The target is a bacterial DUF192 domain-containing protein.

Target sequence: MKMLRITNHTRHTTLAEACEQARSFVARGRGLMGRTDLAPGAGMLIDPCSSIHTFFMRFPIDVVFINRAHQVVGLHTAMPPGRPYAGARGARAVIELPAGVIAASRTQIGDQLELDAA

Starting binder: NEDEDEPGAELWPDEDFRELREYLKEVLDNAEEYGKRFAFQLYALYKVFIKMAKTREDRKRVKKTFIEAIEEHLEENGEYKQARKVLEKVKQ

Predicted complex (target, then binder):
Amino acid sequence: MKMLRITNHTRHTTLAEACEQARSFVARGRGLMGRTDLAPGAGMLIDPCSSIHTFFMRFPIDVVFINRAHQVVGLHTAMPPGRPYAGARGARAVIELPAGVIAASRTQIGDQLELDAA
Amino acid sequence: NEDEDEPGAELWPDEDFRELREYLKEVLDNAEEYGKRFAFQLYALYKVFIKMAKTREDRKRVKKTFIEAIEEHLEENGEYKQARKVLEKVKQ
């Protein structure tokens, strides 16, 4: 599976060096459920997706919602496991990241992201 | 809704259902890690996949996959009240 590098063009920071892509219908529904951790620099892009659940998650995550132009339209920091729903109006895709990445990258609503082959 | 296909909807590949079955086995095999919330989360996950399935055929296969995975777990590992509860709800 090809990995993505996700950068914040607006802030000149990096969100992920090796972000996985959830391509199948089941992978998009599964997300990171069942994993024990998410390494620094890792992530998961779920596309299409406008809402997520943290069912069967084992650790908190940062969540970034983006529209079709890859602009940030929603953010959640350190979303705890077992939450039934999170969404963002206008979202096309979701990026799941280690907790703390939003703060470290200074990512804000409206920022332009770049998604490149890693 | 549950009896209709969305226009232009794609059927899920057989590989997706094999992945779902394997994932459900993993979740069930590790059910103790989720404590008292296991049944709630498993049934909620079922509803997520049902909502994602845009055709009647895929919804039937999601249901069948959940039922078979839970029944297999109970046969191999004995009765587990939370899994039995979800099985009953899915079969409704």
């Amino acid at each position: 599976m090809k990995m993505l590098r996700i950068t914040n063009h607006t802030r000149h920071t990096t969100l992920a060096e090796a972000c996985e892509q959830a391509r199948s219908f089941v992978a998009r529904g599964r997300g990171l459920m069942g994993r024990t951790d998410l390494a620094p620099g890792a992530g998961m892009l779920i596309d299409p997706c406008s809402s997520i659940h943290t069912f069967f998650m084992r650790f908190p995550i940062d969540v970034v919602f983006i529209n079709r132009a890859h602009q940030v339209v929603g953010l959640h920091t350190a979303m705890p496991p077992g939450r039934p729903y999170a969404g963002a109006r206008g979202a096309r895709a979701v990026i799941e990241l280690p907790a703390g990445v939003i703060a470290a990258s200074r990512t804000q609503i409206g920022d332009q992201l770049e998604l490149d082959a890693a | 809704n549950e009896d209709e296909d969305e226009p232009g909807a794609e059927l899920w590949p057989d590989e997706d259902f094999r992945e779902l079955r394997e994932y459900l086995k993993e979740v069930l095999d590790n059910a103790e890690e989720y404590g008292k919330r296991f049944a709630f989360q498993l049934y909620a996950l079922y509803k997520v996949f049902i909502k994602m399935a845009k055709t009647r055929e895929d919804r039937k296969r999601v249901k069948k996959t959940f039922i078979e995975a839970i029944e297999e777990h109970l046969e191999e590992n004995g009765e587990y009240k939370q899994a039995r509860k979800v099985l009953e709800k899915v079969k409704q």

Every structure and binding effect here is computed rather than measured.

The first variant puts glycine in place of Ala44, which sits in the binder's second helix against target Phe55. With this edit, the binder is predicted to outbind the starting design by a wide margin, and it becomes the reference on which further edits are made. Gly44 only grazes Phe55, but binder Phe40 now meets both that ring and target Pro84. Removing the methyl group probably lets the helix settle closer.

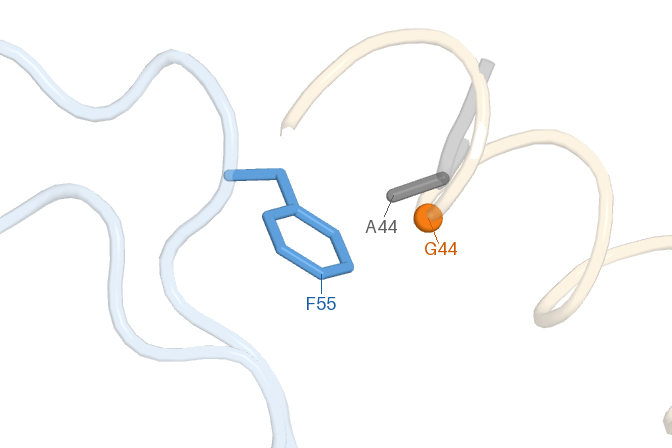
Glycine in place of Ala44 beside target Phe55, with the old side chain gray, the new residue orange and the target blue. In every panel, a dashed line is a polar contact in that particular model; the text goes by what most predictions agree on, which may be fewer bonds.

Next come phenylalanine in place of Leu42 and lysine in place of Leu45. Both second-helix leucines touch target Phe56, and Leu45 also reaches target Met33. Predicted engagement fades sharply, and no reliable binding arrangement emerges. A charge in this greasy patch or crowding by the larger ring could be responsible.

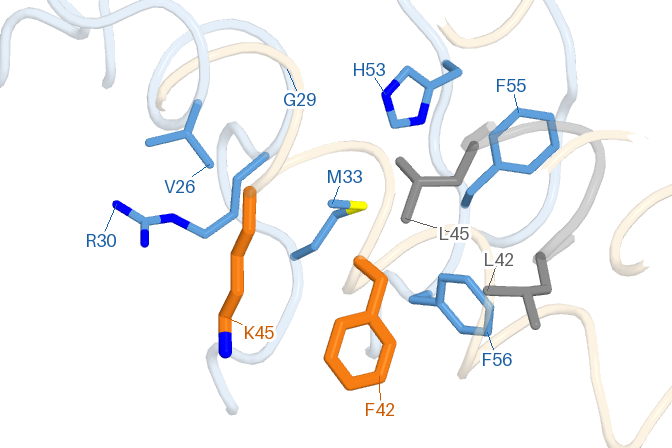
Phenylalanine and lysine in place of Leu42 and Leu45, overlaid on the reference pose near target Met33, Phe55 and Phe56.

Tyrosine in place of Arg37 alters a second-helix residue that hydrogen-bonds to the backbone of target Gly82. In the model, this leaves the binder about as sticky as before, and the reference stands. Tyr37 finds no lasting partner, which suggests that the arginine's bond contributes little.

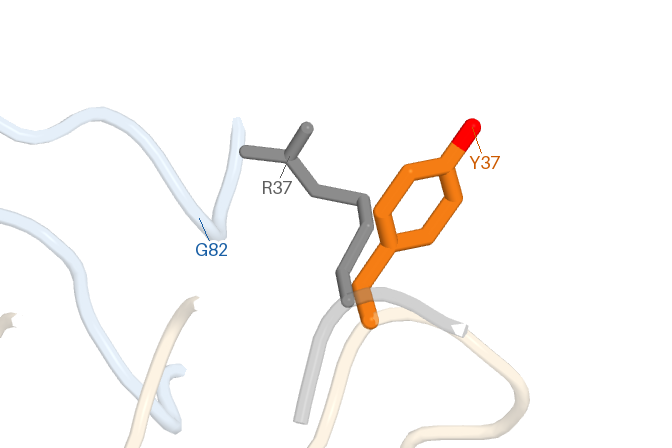
Tyrosine in place of Arg37, near target Gly82.

Proline in place of Asp16, in the first helix, is paired with valine in place of Phe49, in the second. Both original residues touch target Val26, and Phe49 also covers target Gly29. With these edits, the binder is expected to fall far short of the reference. It has no dependable pose to inspect, but proline may disturb the helix, and valine may be too short to replace the ring.

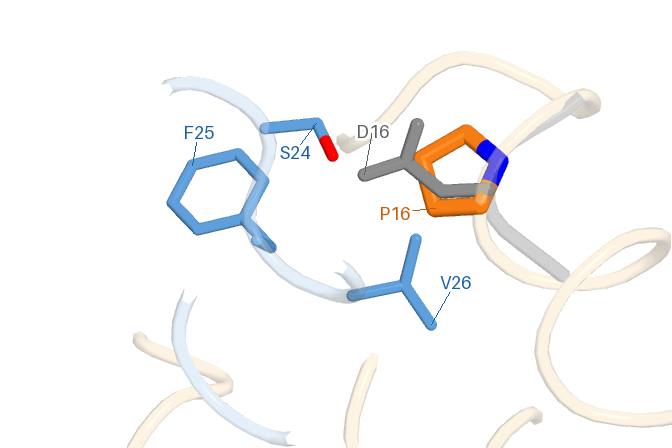
Proline in place of Asp16, overlaid on the reference pose near target Ser24, Phe25 and Val26.

Aspartate in place of Gln41 changes a second-helix residue that lies against target Phe55 and Phe56 and hydrogen-bonds to the latter's backbone. This variant's modelled engagement weakens. Asp41 keeps the same contacts, so they do not explain the loss, though holding a charge beside aromatic rings may be costly.

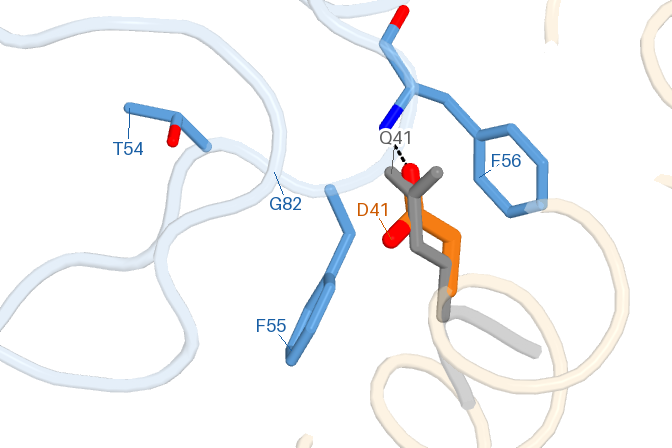
Aspartate in place of Gln41, beside target Phe55 and Phe56.

Leucine goes in place of Tyr23, a first-helix residue resting on target Arg30 and Met33. The edit renders the binder much stickier in the prediction, and this variant becomes the reference. Leu23 touches the same partners, so the cause is not obvious. Perhaps the smaller aliphatic side chain fits them with less strain.

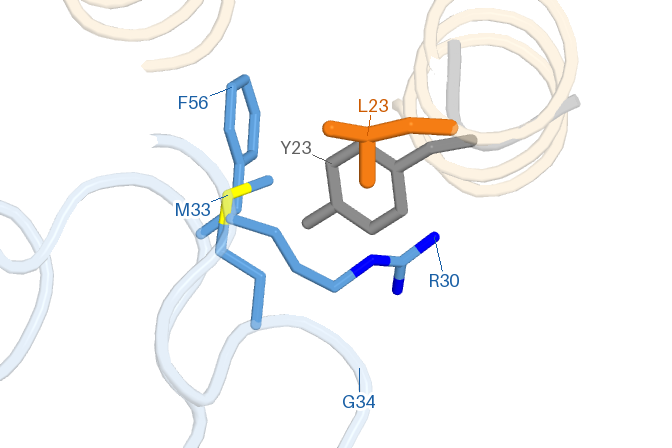
Leucine in place of Tyr23, with target Arg30, Met33 and Phe56.

Tyrosine in place of Phe17 adds a hydroxyl to a first-helix ring that touches target Phe25. The binder is predicted to track the reference closely, and the edit is set aside. Tyr17 loses that contact while binder Pro13 and Asp16 make new ones with Phe25, possibly compensating.

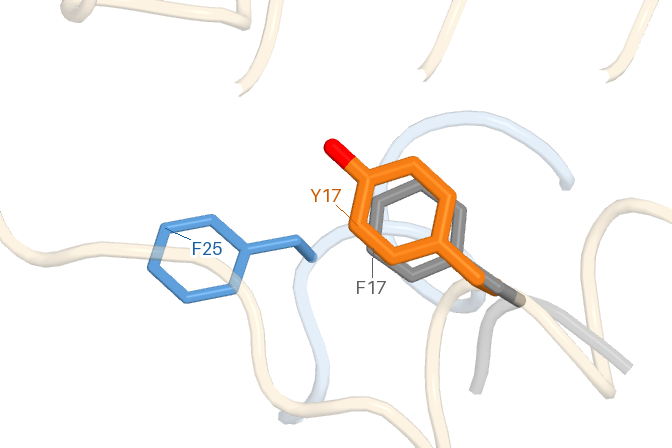
Tyrosine in place of Phe17, near target Phe25.

Aspartate in place of Glu33 comes with leucine in place of Arg37. The first-helix glutamate forms a salt bridge with target Arg58, and the binder's arginine bonds to target Gly82. Computed engagement stays about level, so the reference is unchanged. Neither new residue holds on to the target, implying that these polar links are dispensable.

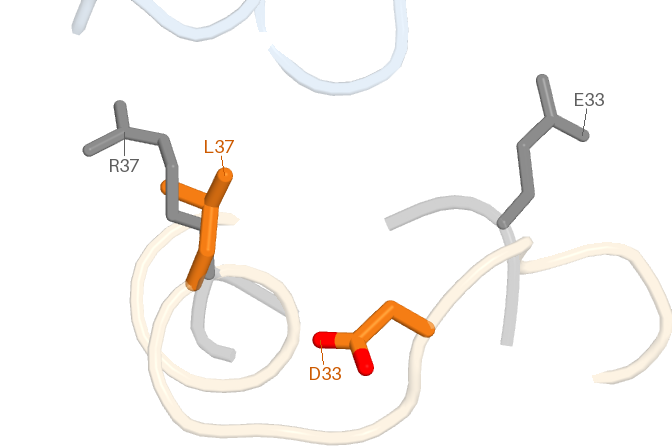
Aspartate and leucine in place of Glu33 and Arg37, with the reference binder overlaid on the new pose.

Tyrosine in place of Lys47 alters a second-helix position with no stable target contact. This makes the modelled binder no more or less sticky, and the edit is not kept. The tyrosine finds no partner either, presumably because it lies outside the interface.

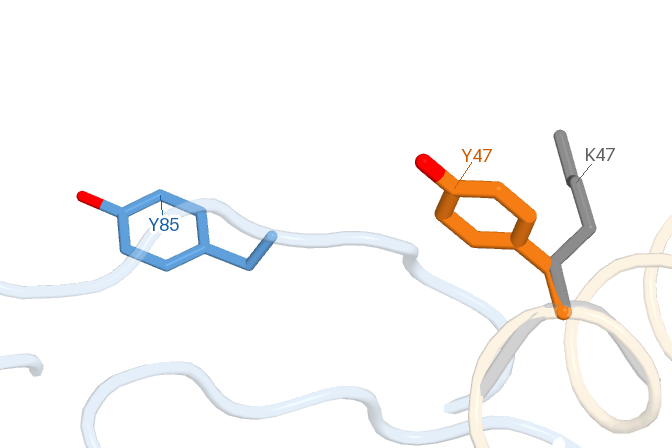
Tyrosine in place of Lys47, with target Tyr85.

Another variant has tyrosine in place of Glu19, which leans on target Val26 from the first helix. Its predicted binding stays close to that of the reference, which is retained. Tyr19 keeps Val26, adds target Ala27 and Arg30, and hydrogen-bonds to that arginine. Meanwhile binder Phe17 and Phe49 let go of target Phe25, which may cancel any benefit.

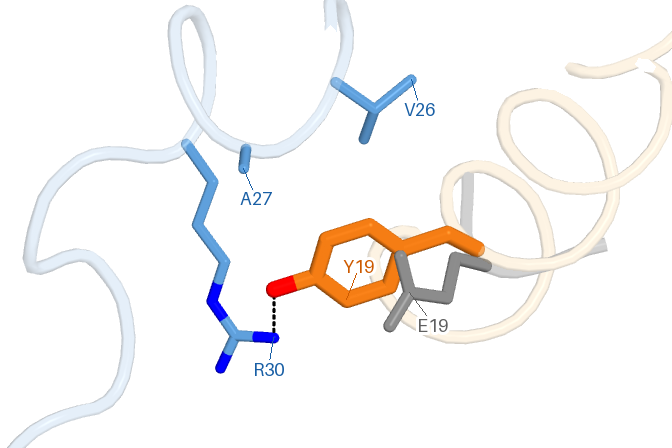
Tyrosine in place of Glu19, with target Val26, Ala27 and Arg30.

Methionine in place of Phe49 is combined with isoleucine in place of Met52, also in the second helix. In the reference, Phe49 covers target Phe25, Val26 and Gly29, while Met52 meets target Phe25 and Arg28. Engagement is predicted to fade. Met49 retains only Gly29, and Ile52 merely brushes the surface. Thinner coverage of this target helix is a likely cause, though neither edit can be singled out.

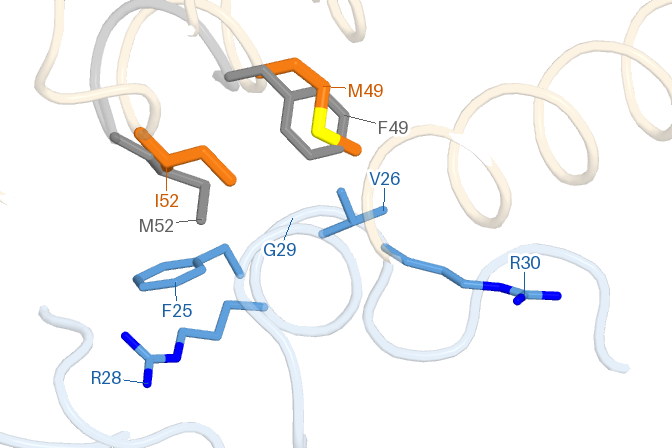
Methionine and isoleucine in place of Phe49 and Met52, near target Phe25, Val26, Arg28 and Gly29.

Leucine in place of Trp12 accompanies tyrosine in place of Phe49. Trp12 touches target Phe25 from a binder loop, and Phe49 spans target Phe25, Val26 and Gly29. Together the edits make the binder stickier in the model, and both pass into the reference. Leu12 still meets Phe25, while Tyr49 keeps the ring's contacts and adds hydrogen bonds to the backbone of target Val26 and Arg30. Those bonds are a plausible source of the gain, but the leucine may contribute too.

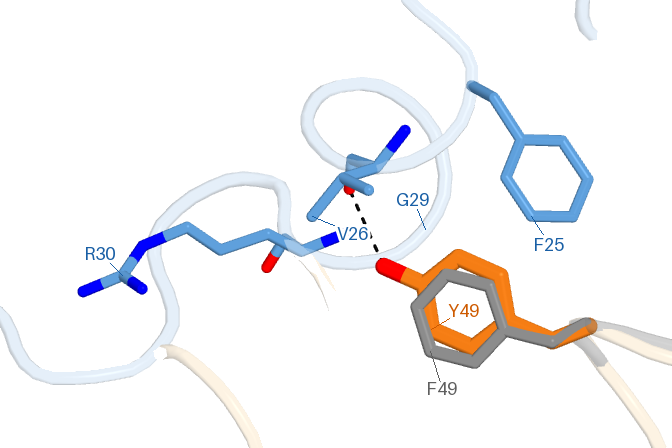
Tyrosine in place of Phe49, with target Phe25, Val26, Gly29 and Arg30.

Phenylalanine goes in place of Asp16, which by now only skims target Phe25 and Val26. With this edit, the binder is expected to underperform the reference. Phe16 presses against both, but binder Tyr49 loses Phe25 and its bond to Val26, and binder Phe40 leaves target Pro84. The new ring seems to make its contacts at the expense of more useful ones.

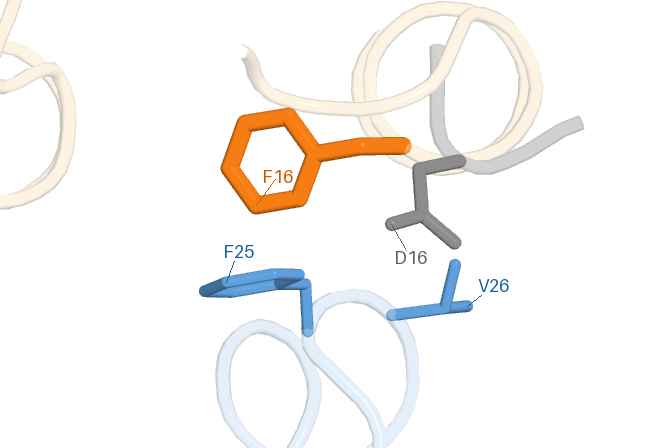
Phenylalanine in place of Asp16, beside target Phe25 and Val26.

Leucine in place of Tyr49 exchanges the ring that lies along the target helix and bonds to its backbone for a branched chain. The variant's computed engagement declines. Leu49 reaches only target Phe25 and has no side-chain hydrogen bonds, suggesting that hydrophobicity alone is not enough here.

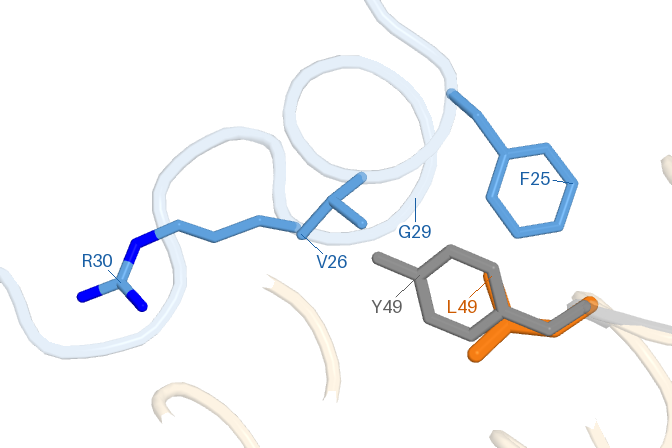
Leucine in place of Tyr49, with target Phe25, Val26, Gly29 and Arg30.

Glutamate in place of Tyr49 changes the same contact with target Phe25, Val26, Gly29 and Arg30. It renders the binder far less sticky by prediction, with no trustworthy pose. A carboxylate probably suits neither the nonpolar surface nor the backbone carbonyls, to which it cannot donate a hydrogen bond.

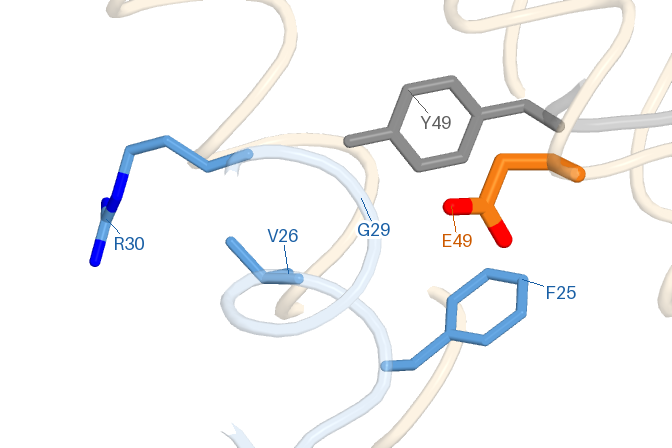
Glutamate in place of Tyr49, with target Phe25, Val26, Gly29 and Arg30.

Glutamate in place of Leu23 is paired with asparagine in place of Leu45. Leu23 currently touches target Val26 and Arg30, and Leu45 touches target Met33 and Phe56. With both edits, the binder is predicted to trail the reference badly. Glu23 meets Met33 and forms a salt bridge with Arg30, but binder Glu26 loses its own bridge to that arginine. Asn45 keeps only Phe56. The pair apparently trades one salt bridge for another while giving up hydrophobic surface.

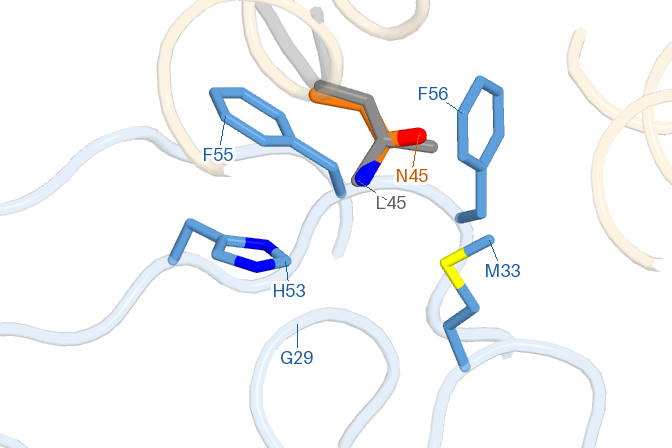
Asparagine in place of Leu45, near target Met33, Phe55 and Phe56.

The best design overall carries leucine in place of Trp12, leucine in place of Tyr23, glycine in place of Ala44 and tyrosine in place of Phe49. Its interface is modelled with confidence, and it is predicted to bind far better than the start.

Final binder: NEDEDEPGAELLPDEDFRELRELLKEVLDNAEEYGKRFAFQLYGLYKVYIKMAKTREDRKRVKKTFIEAIEEHLEENGEYKQARKVLEKVKQ

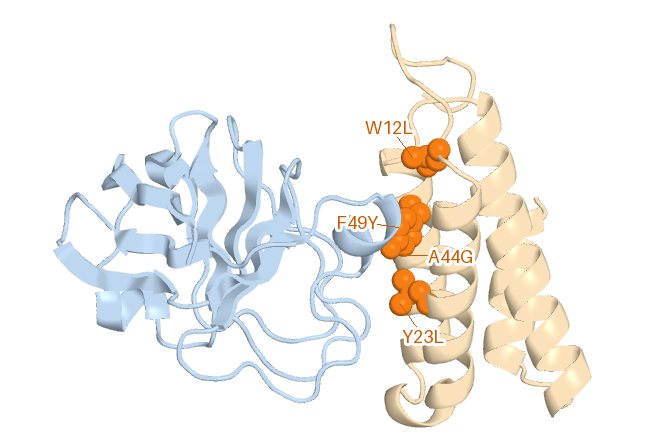
The final complex, with the target pale blue, the binder pale orange and the side chains that differ from the start as orange spheres.

The predictions favor a binder that covers two largely nonpolar patches. At the target loop bearing Phe55 and Phe56, they favor tiny glycine at binder position 44 and neutral glutamine at 41, surrounded by hydrophobic Phe38, Phe40, Leu45 and Val48. Along the target helix from Phe25 to Arg30, they favor leucine over tyrosine at binder position 23 and an aromatic ring at 49, probably best a tyrosine that can bond to the backbone, with binder Met52 alongside.

They disfavor acidic residues at binder positions 41 and 49, and phenylalanine at 16. Polar replacements for Leu45 also look risky, although that evidence comes only from paired edits. The substitutions tried at binder positions 17, 19, 33, 37 and 47 change little, so a close fit over the two patches appears to matter more than extra contacts around them.